Biochemist: How does a nanobody grip a patch of the transcriptional regulator MntR where aromatic rings and exposed backbone lie among charges of both signs?

The target is MTQSVEDYLEAVYLLSGESEDVRVTDLSARLSVKKPSVVHALKTLTQKNFVKREHYGTVRLTTEGYAAARKIFRRHTVIKQFLISALGESEENAEKDACALEHILSNEALVKIARFGKRRTNDTR

The starting nanobody is QVQLVESGGGLVQAEGSLRLSCLVSGDISNYNSIGWYRQAPGKQREFVARINHFGKLTYADSVRGRFTISKDNSKKTLYLQMGSLQPEDTAVYYCRLSGPDDYWGQGTQVTVSS

The predicted pose of the binder on its target:
Amino acid sequence: MTQSVEDYLEAVYLLSGESEDVRVTDLSARLSVKKPSVVHALKTLTQKNFVKREHYGTVRLTTEGYAAARKIFRRHTVIKQFLISALGESEENAEKDACALEHILSNEALVKIARFGKRRTNDTR
Amino acid sequence: QVQLVESGGGLVQAEGSLRLSCLVSGDISNYNSIGWYRQAPGKQREFVARINHFGKLTYADSVRGRFTISKDNSKKTLYLQMGSLQPEDTAVYYCRLSGPDDYWGQGTQVTVSS
Repeated sequence: MTQSVEDYLEAVYLLSGESEDVRVTDLSARLSVKKPSVVHALKTLTQKNFVKREHYGTVRLTTEGYAAARKIFRRHTVIKQFLISALGESEENAEKDACALEHILSNEALVKIARFGKRRTNDTR
Repeated sequence: QVQLVESGGGLVQAEGSLRLSCLVSGDISNYNSIGWYRQAPGKQREFVARINHFGKLTYADSVRGRFTISKDNSKKTLYLQMGSLQPEDTAVYYCRLSGPDDYWGQGTQVTVSS
């Protein structure tokens, strides 16, 4: 299974909300990948100024890293809410499908999915 | 330029209740979590409770079931409702915003008399 740099950045973002320390082992477990792959991705994220290594091997997002990760997560959230509220998918399937779709949908599709949610909200009057 | 101001501390008898508030000012769009820590005299600062930016609540085992963390986004205020207070809960309570940088309030004293 190939992990994009975006998946690693999003994983750091999510884990940072769950604990104060994010380690290579935490990322390896969350993404189901080997530690060398995590180390390689963290080097790429560091070069992009999205993460920094702290003392004792922990990882912390930079301000730029948070901004980038929030954009990726917003895409995920928009897709997931559409799958649940518009299509009636279960939480579990909506999570799986959102994870898959967020890397392949066009910006046009994402904008229209977001607008569909607002239109449905307005129709409840 | 994030500022955190705690209030609501004071003296309360054992088994009593108290609600702490933390007023947040500044830009918090890039945070992981907001929460409460405490430091008793002669002890290390310890985690009490937090809300992450997804809304997940986490509590220290010592306060689970007695304390409730909540927030009101319209008032930019974090709360800690403390019930069944014991003398061991006596401490300075600090609000913390965790993200790229950490921000701490100056603390509010809670004293639980026996």

Structural biologist: It has to combine nonpolar packing with well-placed polar partners. All structures and binding effects here are computed and would need testing by experiment. Numbering is sequential along each chain, with no antibody scheme.

Biochemist: Take the binder's N52->S, in CDR2.

Structural biologist: N52 rests against target G17 and hydrogen-bonds to its backbone. The modelled interface holds about level, and the parent sequence stays. Serine keeps the contact without the bond, while binder N30 and R50 gain contacts with target R70 and S19, perhaps compensating.

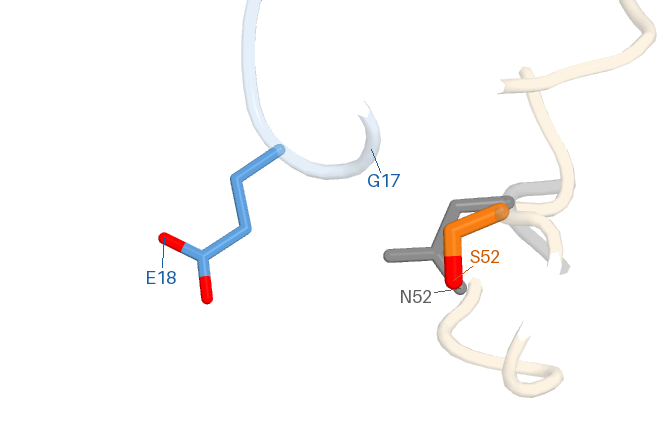
N52->S, with the old side chain gray, the new one orange, and target G17 and E18 blue. The close-ups each come from a single predicted structure, whose polar contacts are dashed; a bond that most other predictions lack is treated as absent in the text.

Biochemist: What about Y31->L/G99->L?

Structural biologist: Y31 in CDR1 grazes target Y66, and the backbone of G99 in CDR3 hydrogen-bonds to target R60. The modelled interaction gets weaker. No reliable pose emerges, so neither leucine can be singled out.

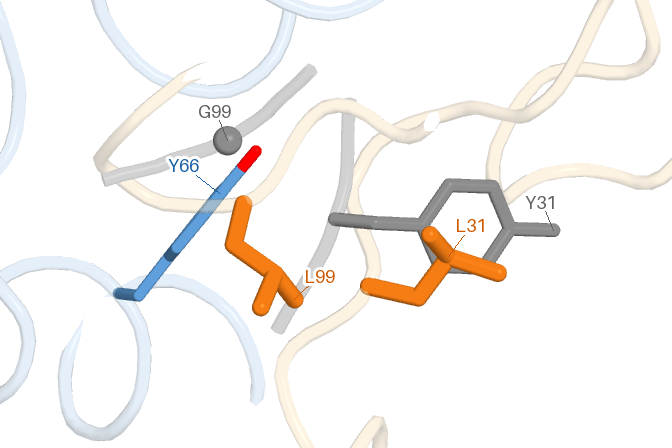
Y31->L/G99->L, with target Y66.

Biochemist: And reversing a charge, with R96->E?

Structural biologist: R96 in CDR3 forms a salt bridge with target E20, close to the positive target R60. The modelled interface deteriorates. The mutant's placement is uncertain, but glutamate would plausibly repel E20.

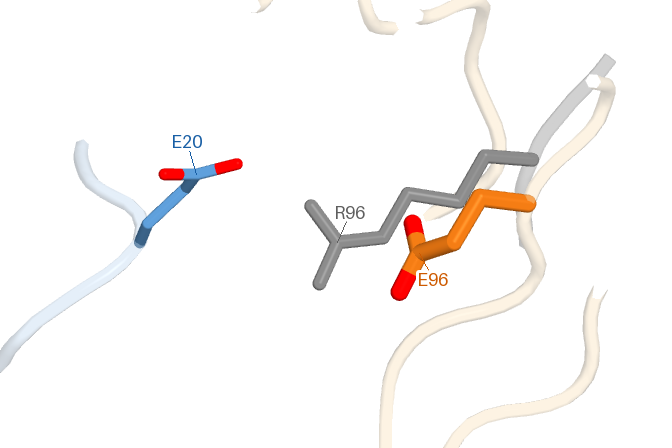
R96->E, with target E20.

Biochemist: How does N52->D/F54->V fare?

Structural biologist: N52 bonds to target G17, and its CDR2 neighbour F54 lies against target Y13, L14 and F73. This pair weakens the modelled interaction and leaves no dependable pose. Valine may underfill that hydrophobic patch, though the new charge could also matter.

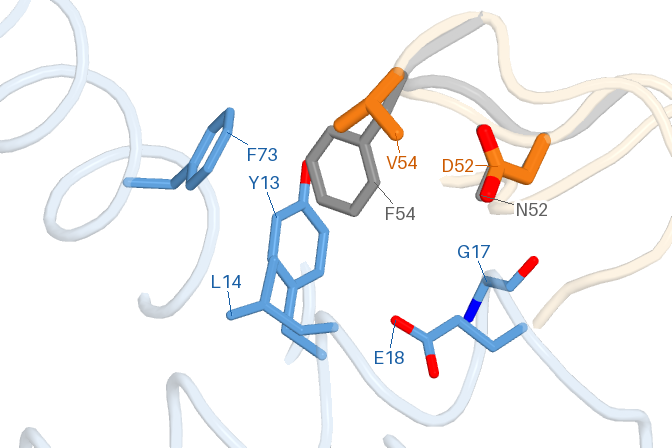
N52->D/F54->V laid onto the parent's pose, with target Y13, L14, G17 and F73.

Biochemist: What does N32->Y do?

Structural biologist: N32 in CDR1 touches target S16 and Y66 and hydrogen-bonds to the S16 backbone. The modelled interface improves greatly, and this becomes the parent sequence. Tyrosine still touches both residues but also reaches target R60 and L61, bonding to the L61 backbone instead. Its ring apparently spans the site and delivers a hydroxyl to the other side.

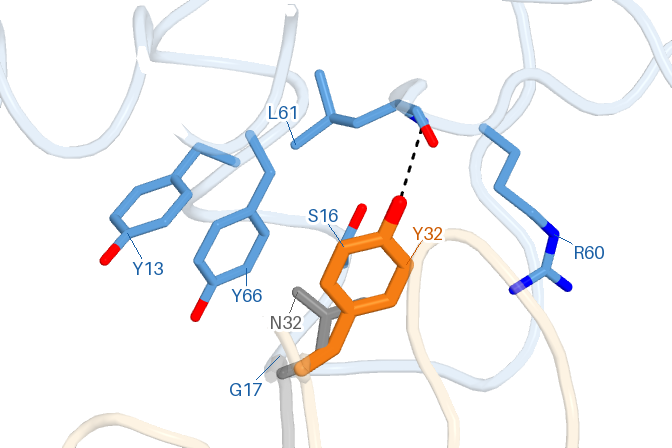
N32->Y, with target S16, R60, L61 and Y66.

Biochemist: And H53->M/F54->W?

Structural biologist: In CDR2, H53 contacts target Y13 and G17, while F54 covers target Y13, L14 and F73. The modelled interaction gets stronger, so both substitutions join the parent sequence. Methionine meets target Y13 and Y66, and tryptophan adds G17 to the phenylalanine's partners. A flexible nonpolar chain and a broader ring probably fit this aromatic surface more fully, though their contributions can't be separated.

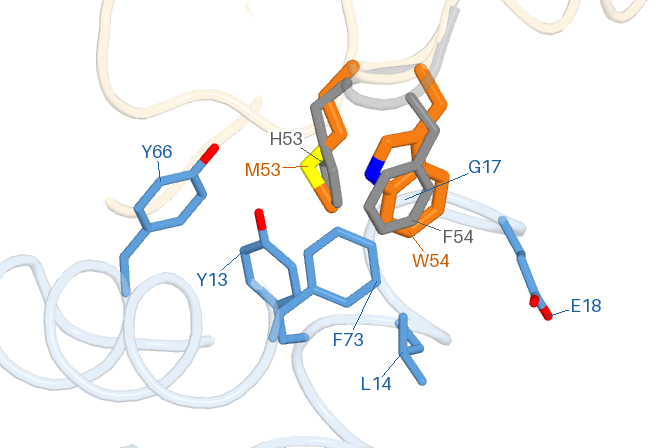
H53->M/F54->W, with target Y13, L14, G17, Y66 and F73.

Biochemist: What happens with Y32->L/D101->E?

Structural biologist: Y32 spans target S16, R60, L61 and Y66, and D101 in CDR3 brushes target K52 and T63. The modelled interface deteriorates sharply. Leucine touches target Y13, S16 and Y66 but loses R60 and L61, while E101 only skims R60. Losing tyrosine's reach and hydroxyl is a likely cause, though glutamate may contribute.

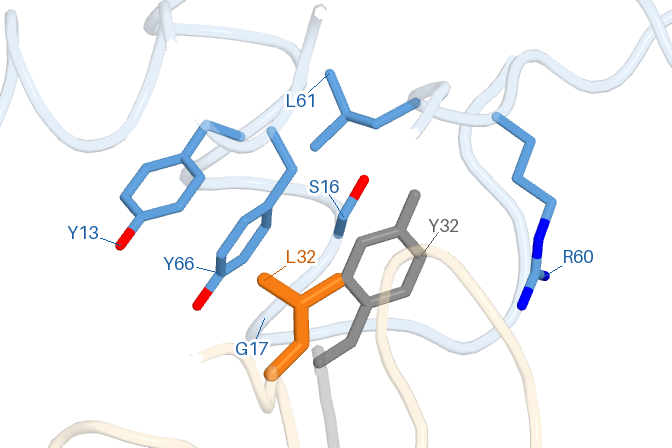
Y32->L, with target Y13, S16, R60, L61 and Y66.

Biochemist: What about N30->I/S33->R, both in CDR1?

Structural biologist: N30 leans on target Y66 and hydrogen-bonds to target R70, whereas S33 has no steady partner. The result is a weaker modelled interaction. Arginine bonds to the backbone of target S16 and S19, but isoleucine drops the R70 bond and binder Y32 leaves target R60. The new bonds seemingly don't repay the disturbance.

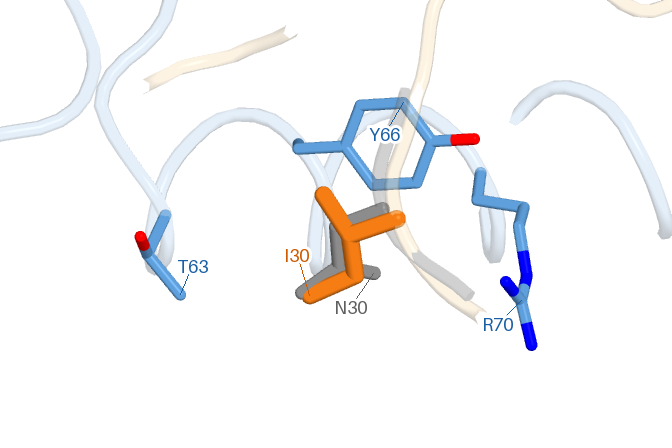
N30->I, with target T63, Y66 and R70.

Biochemist: And P100->A/D102->L, in CDR3?

Structural biologist: P100 sits against target T62, T63 and Y66, with a backbone bond to target K52. D102 makes a salt bridge with target R60. The modelled interaction gets much weaker. Alanine makes backbone bonds to K52 and R60 but loses proline's packing, and leucine touches R60 without pairing its charge. Either loss could be responsible.

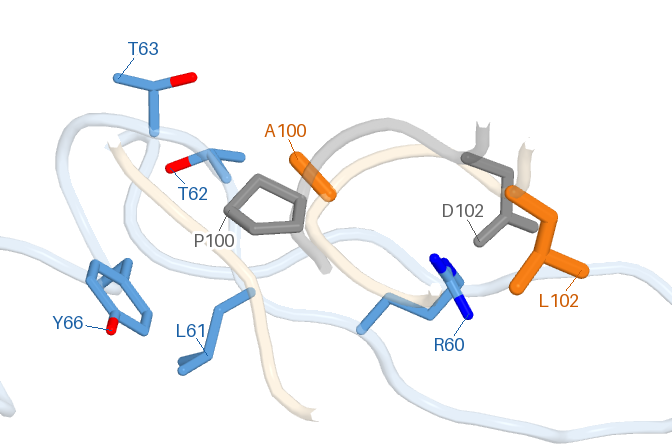
P100->A/D102->L, with target R60, T62, T63 and Y66.

Biochemist: How about R96->H/S98->G, in the same loop?

Structural biologist: R96 pairs with target E20, and S98 lightly touches target R60. There is a large deterioration in the modelled interface. Neither new residue holds a steady contact, and binder Y32 loses its packing on R60 and its bond to target L61. Histidine, shorter and mostly neutral, probably cannot replace the salt bridge, and glycine may loosen the loop.

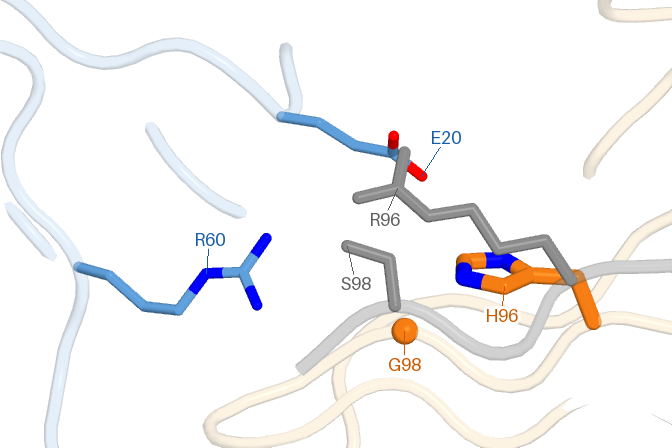
R96->H/S98->G, with target E20 and R60.

Biochemist: What comes of Y32->S/R96->D?

Structural biologist: Y32 reaches from target S16 to L61, and R96 pairs with target E20. The modelled interface deteriorates badly, with no trustworthy pose. Presumably serine is too short and aspartate repels E20, although this mutant isolates neither effect.

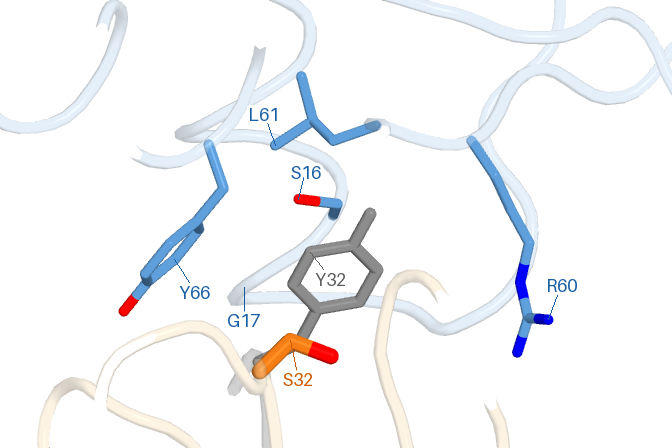
Y32->S, with target S16, R60, L61 and Y66.

Biochemist: And S29->A/D102->T?

Structural biologist: S29 in CDR1 has a backbone hydrogen bond to target R70, and D102 pairs with target R60. Here the modelled interaction gets weaker. Alanine only grazes target Y66 and R70, threonine scarcely reaches R60, and binder Y32 slips off R60 too. Both mutants that replace D102 lose ground, suggesting its charge matters, but each carries another substitution.

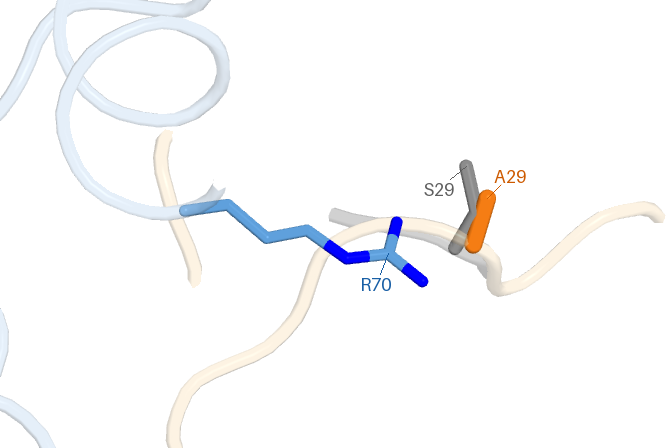
S29->A, with target R70.

Biochemist: What about adding two methyl groups, with S98->T/G99->A?

Structural biologist: S98 brushes target R60, to which the G99 backbone bonds. The modelled interaction becomes far weaker, and the mutant can't be placed confidently. As the earlier leucine also hints, position 99 may need glycine's small size or backbone freedom, though it never changes alone.

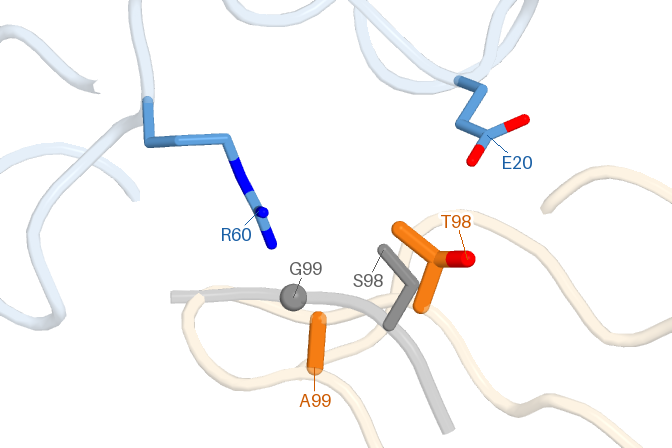
S98->T/G99->A, with target E20 and R60.

Biochemist: How does S29->I/D101->S turn out?

Structural biologist: S29 has its backbone bond to target R70, and D101 skims target K52 and T63. The modelled interface improves, and both substitutions enter the parent sequence. Isoleucine has no steady partner, and serine only brushes target K52 and R60. Elsewhere, binder Y31 settles against R70 and binder M53 against target S16 and G17, while binder N30 loses its contacts and Y31 its backbone bond to target Y66. The benefit may be indirect, as these contacts don't clearly explain it.

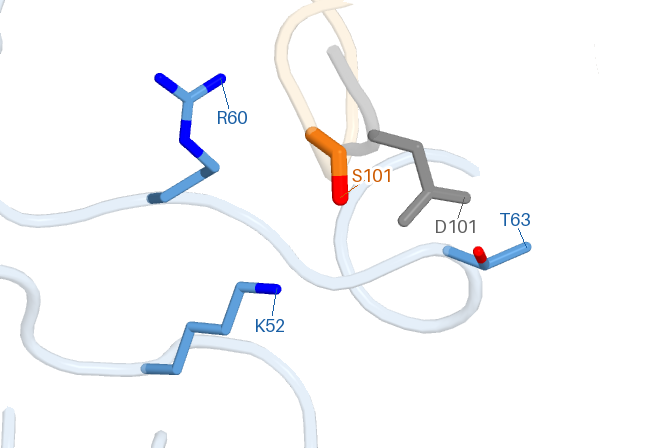
D101->S, with target K52, R60 and T63.

Biochemist: What does S33->R do by itself?

Structural biologist: In this parent sequence, S33 just grazes target S16 and G17. The modelled interface deteriorates severely, leaving no reliable pose. Arginine does find backbone partners in the earlier pair, but that mutant also loses ground, so its bulk or charge may disturb neighbouring contacts.

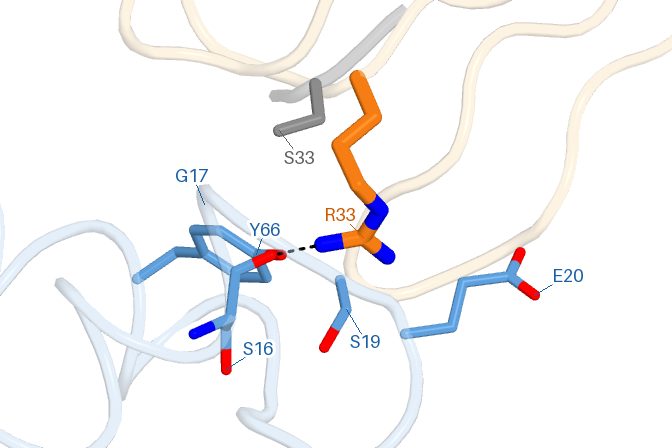
S33->R, with target S16, G17, S19 and E20.

Biochemist: And Y31->T/P100->Y?

Structural biologist: Y31 lies against target R70 and makes a backbone bond to it, while P100 rests on target T62, T63 and Y66. A much weaker modelled interaction follows, without a confident placement. Tyrosine may not fit proline's space, or threonine may give up the R70 packing.

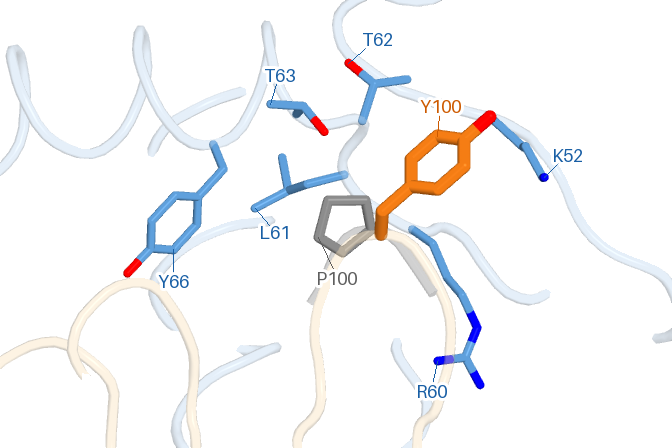
P100->Y, with target K52, T62, T63 and Y66.

Biochemist: What about Y31->W/P100->T?

Structural biologist: Again Y31 starts on target R70, and P100 on target T62, T63 and Y66. The modelled interface deteriorates greatly, and the pose is unresolved. Every proline replacement accompanies a large loss, suggesting its ring both packs and shapes CDR3, although none is made alone.

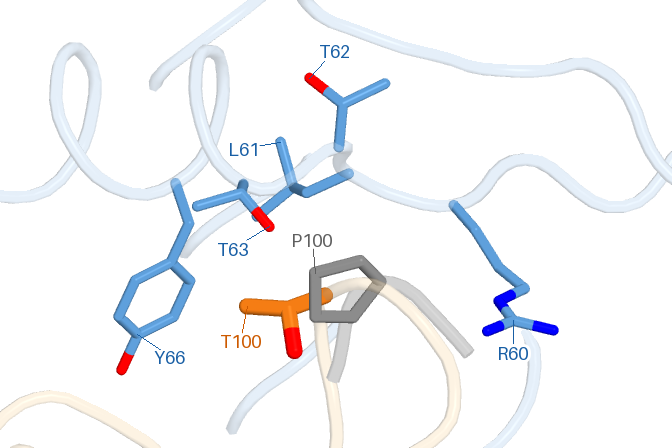
P100->T, with target T62, T63 and Y66.

Biochemist: Which design comes out best overall?

Structural biologist: The one carrying S29->I/N32->Y/H53->M/F54->W/D101->S. Its modelled interaction is far stronger than the starting nanobody's, and its interface is predicted with moderate confidence.

Its sequence is QVQLVESGGGLVQAEGSLRLSCLVSGDIINYYSIGWYRQAPGKQREFVARINMWGKLTYADSVRGRFTISKDNSKKTLYLQMGSLQPEDTAVYYCRLSGPSDYWGQGTQVTVSS

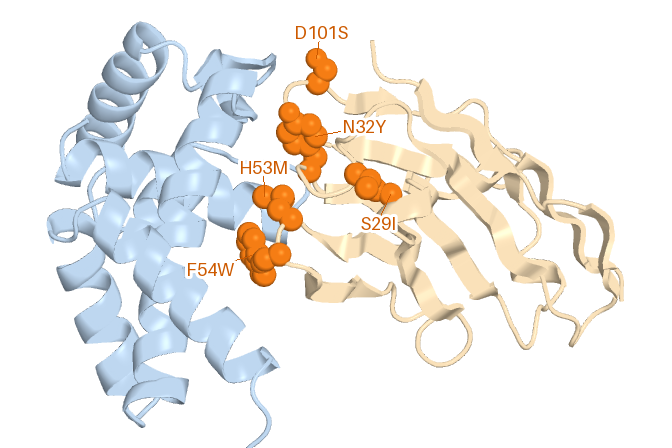
The final complex, with the target pale blue, the binder pale orange, and side chains that differ from the start as orange spheres.

Biochemist: So what does this target want from a binder?

Structural biologist: The predictions favor tyrosine at binder position 32, the clearest single gain, although in the final model it retains only its packing on target Y66. They favor methionine at 53 together with tryptophan at 54, covering the patch around target Y13, L14 and F73. Isoleucine at 29 and serine at 101 help as a pair, for unclear reasons.

In CDR3, they favor keeping R96 opposite target E20 and D102 opposite target R60, with G99 bonding through its backbone and P100 lying on target T62, T63 and Y66. Binder position 52 tolerates serine. The predictions argue against an acid at 96 or arginine at 33 and, less certainly because the evidence comes from paired substitutions, against shrinking 32 or 54, neutralizing 102, or replacing the glycine and proline.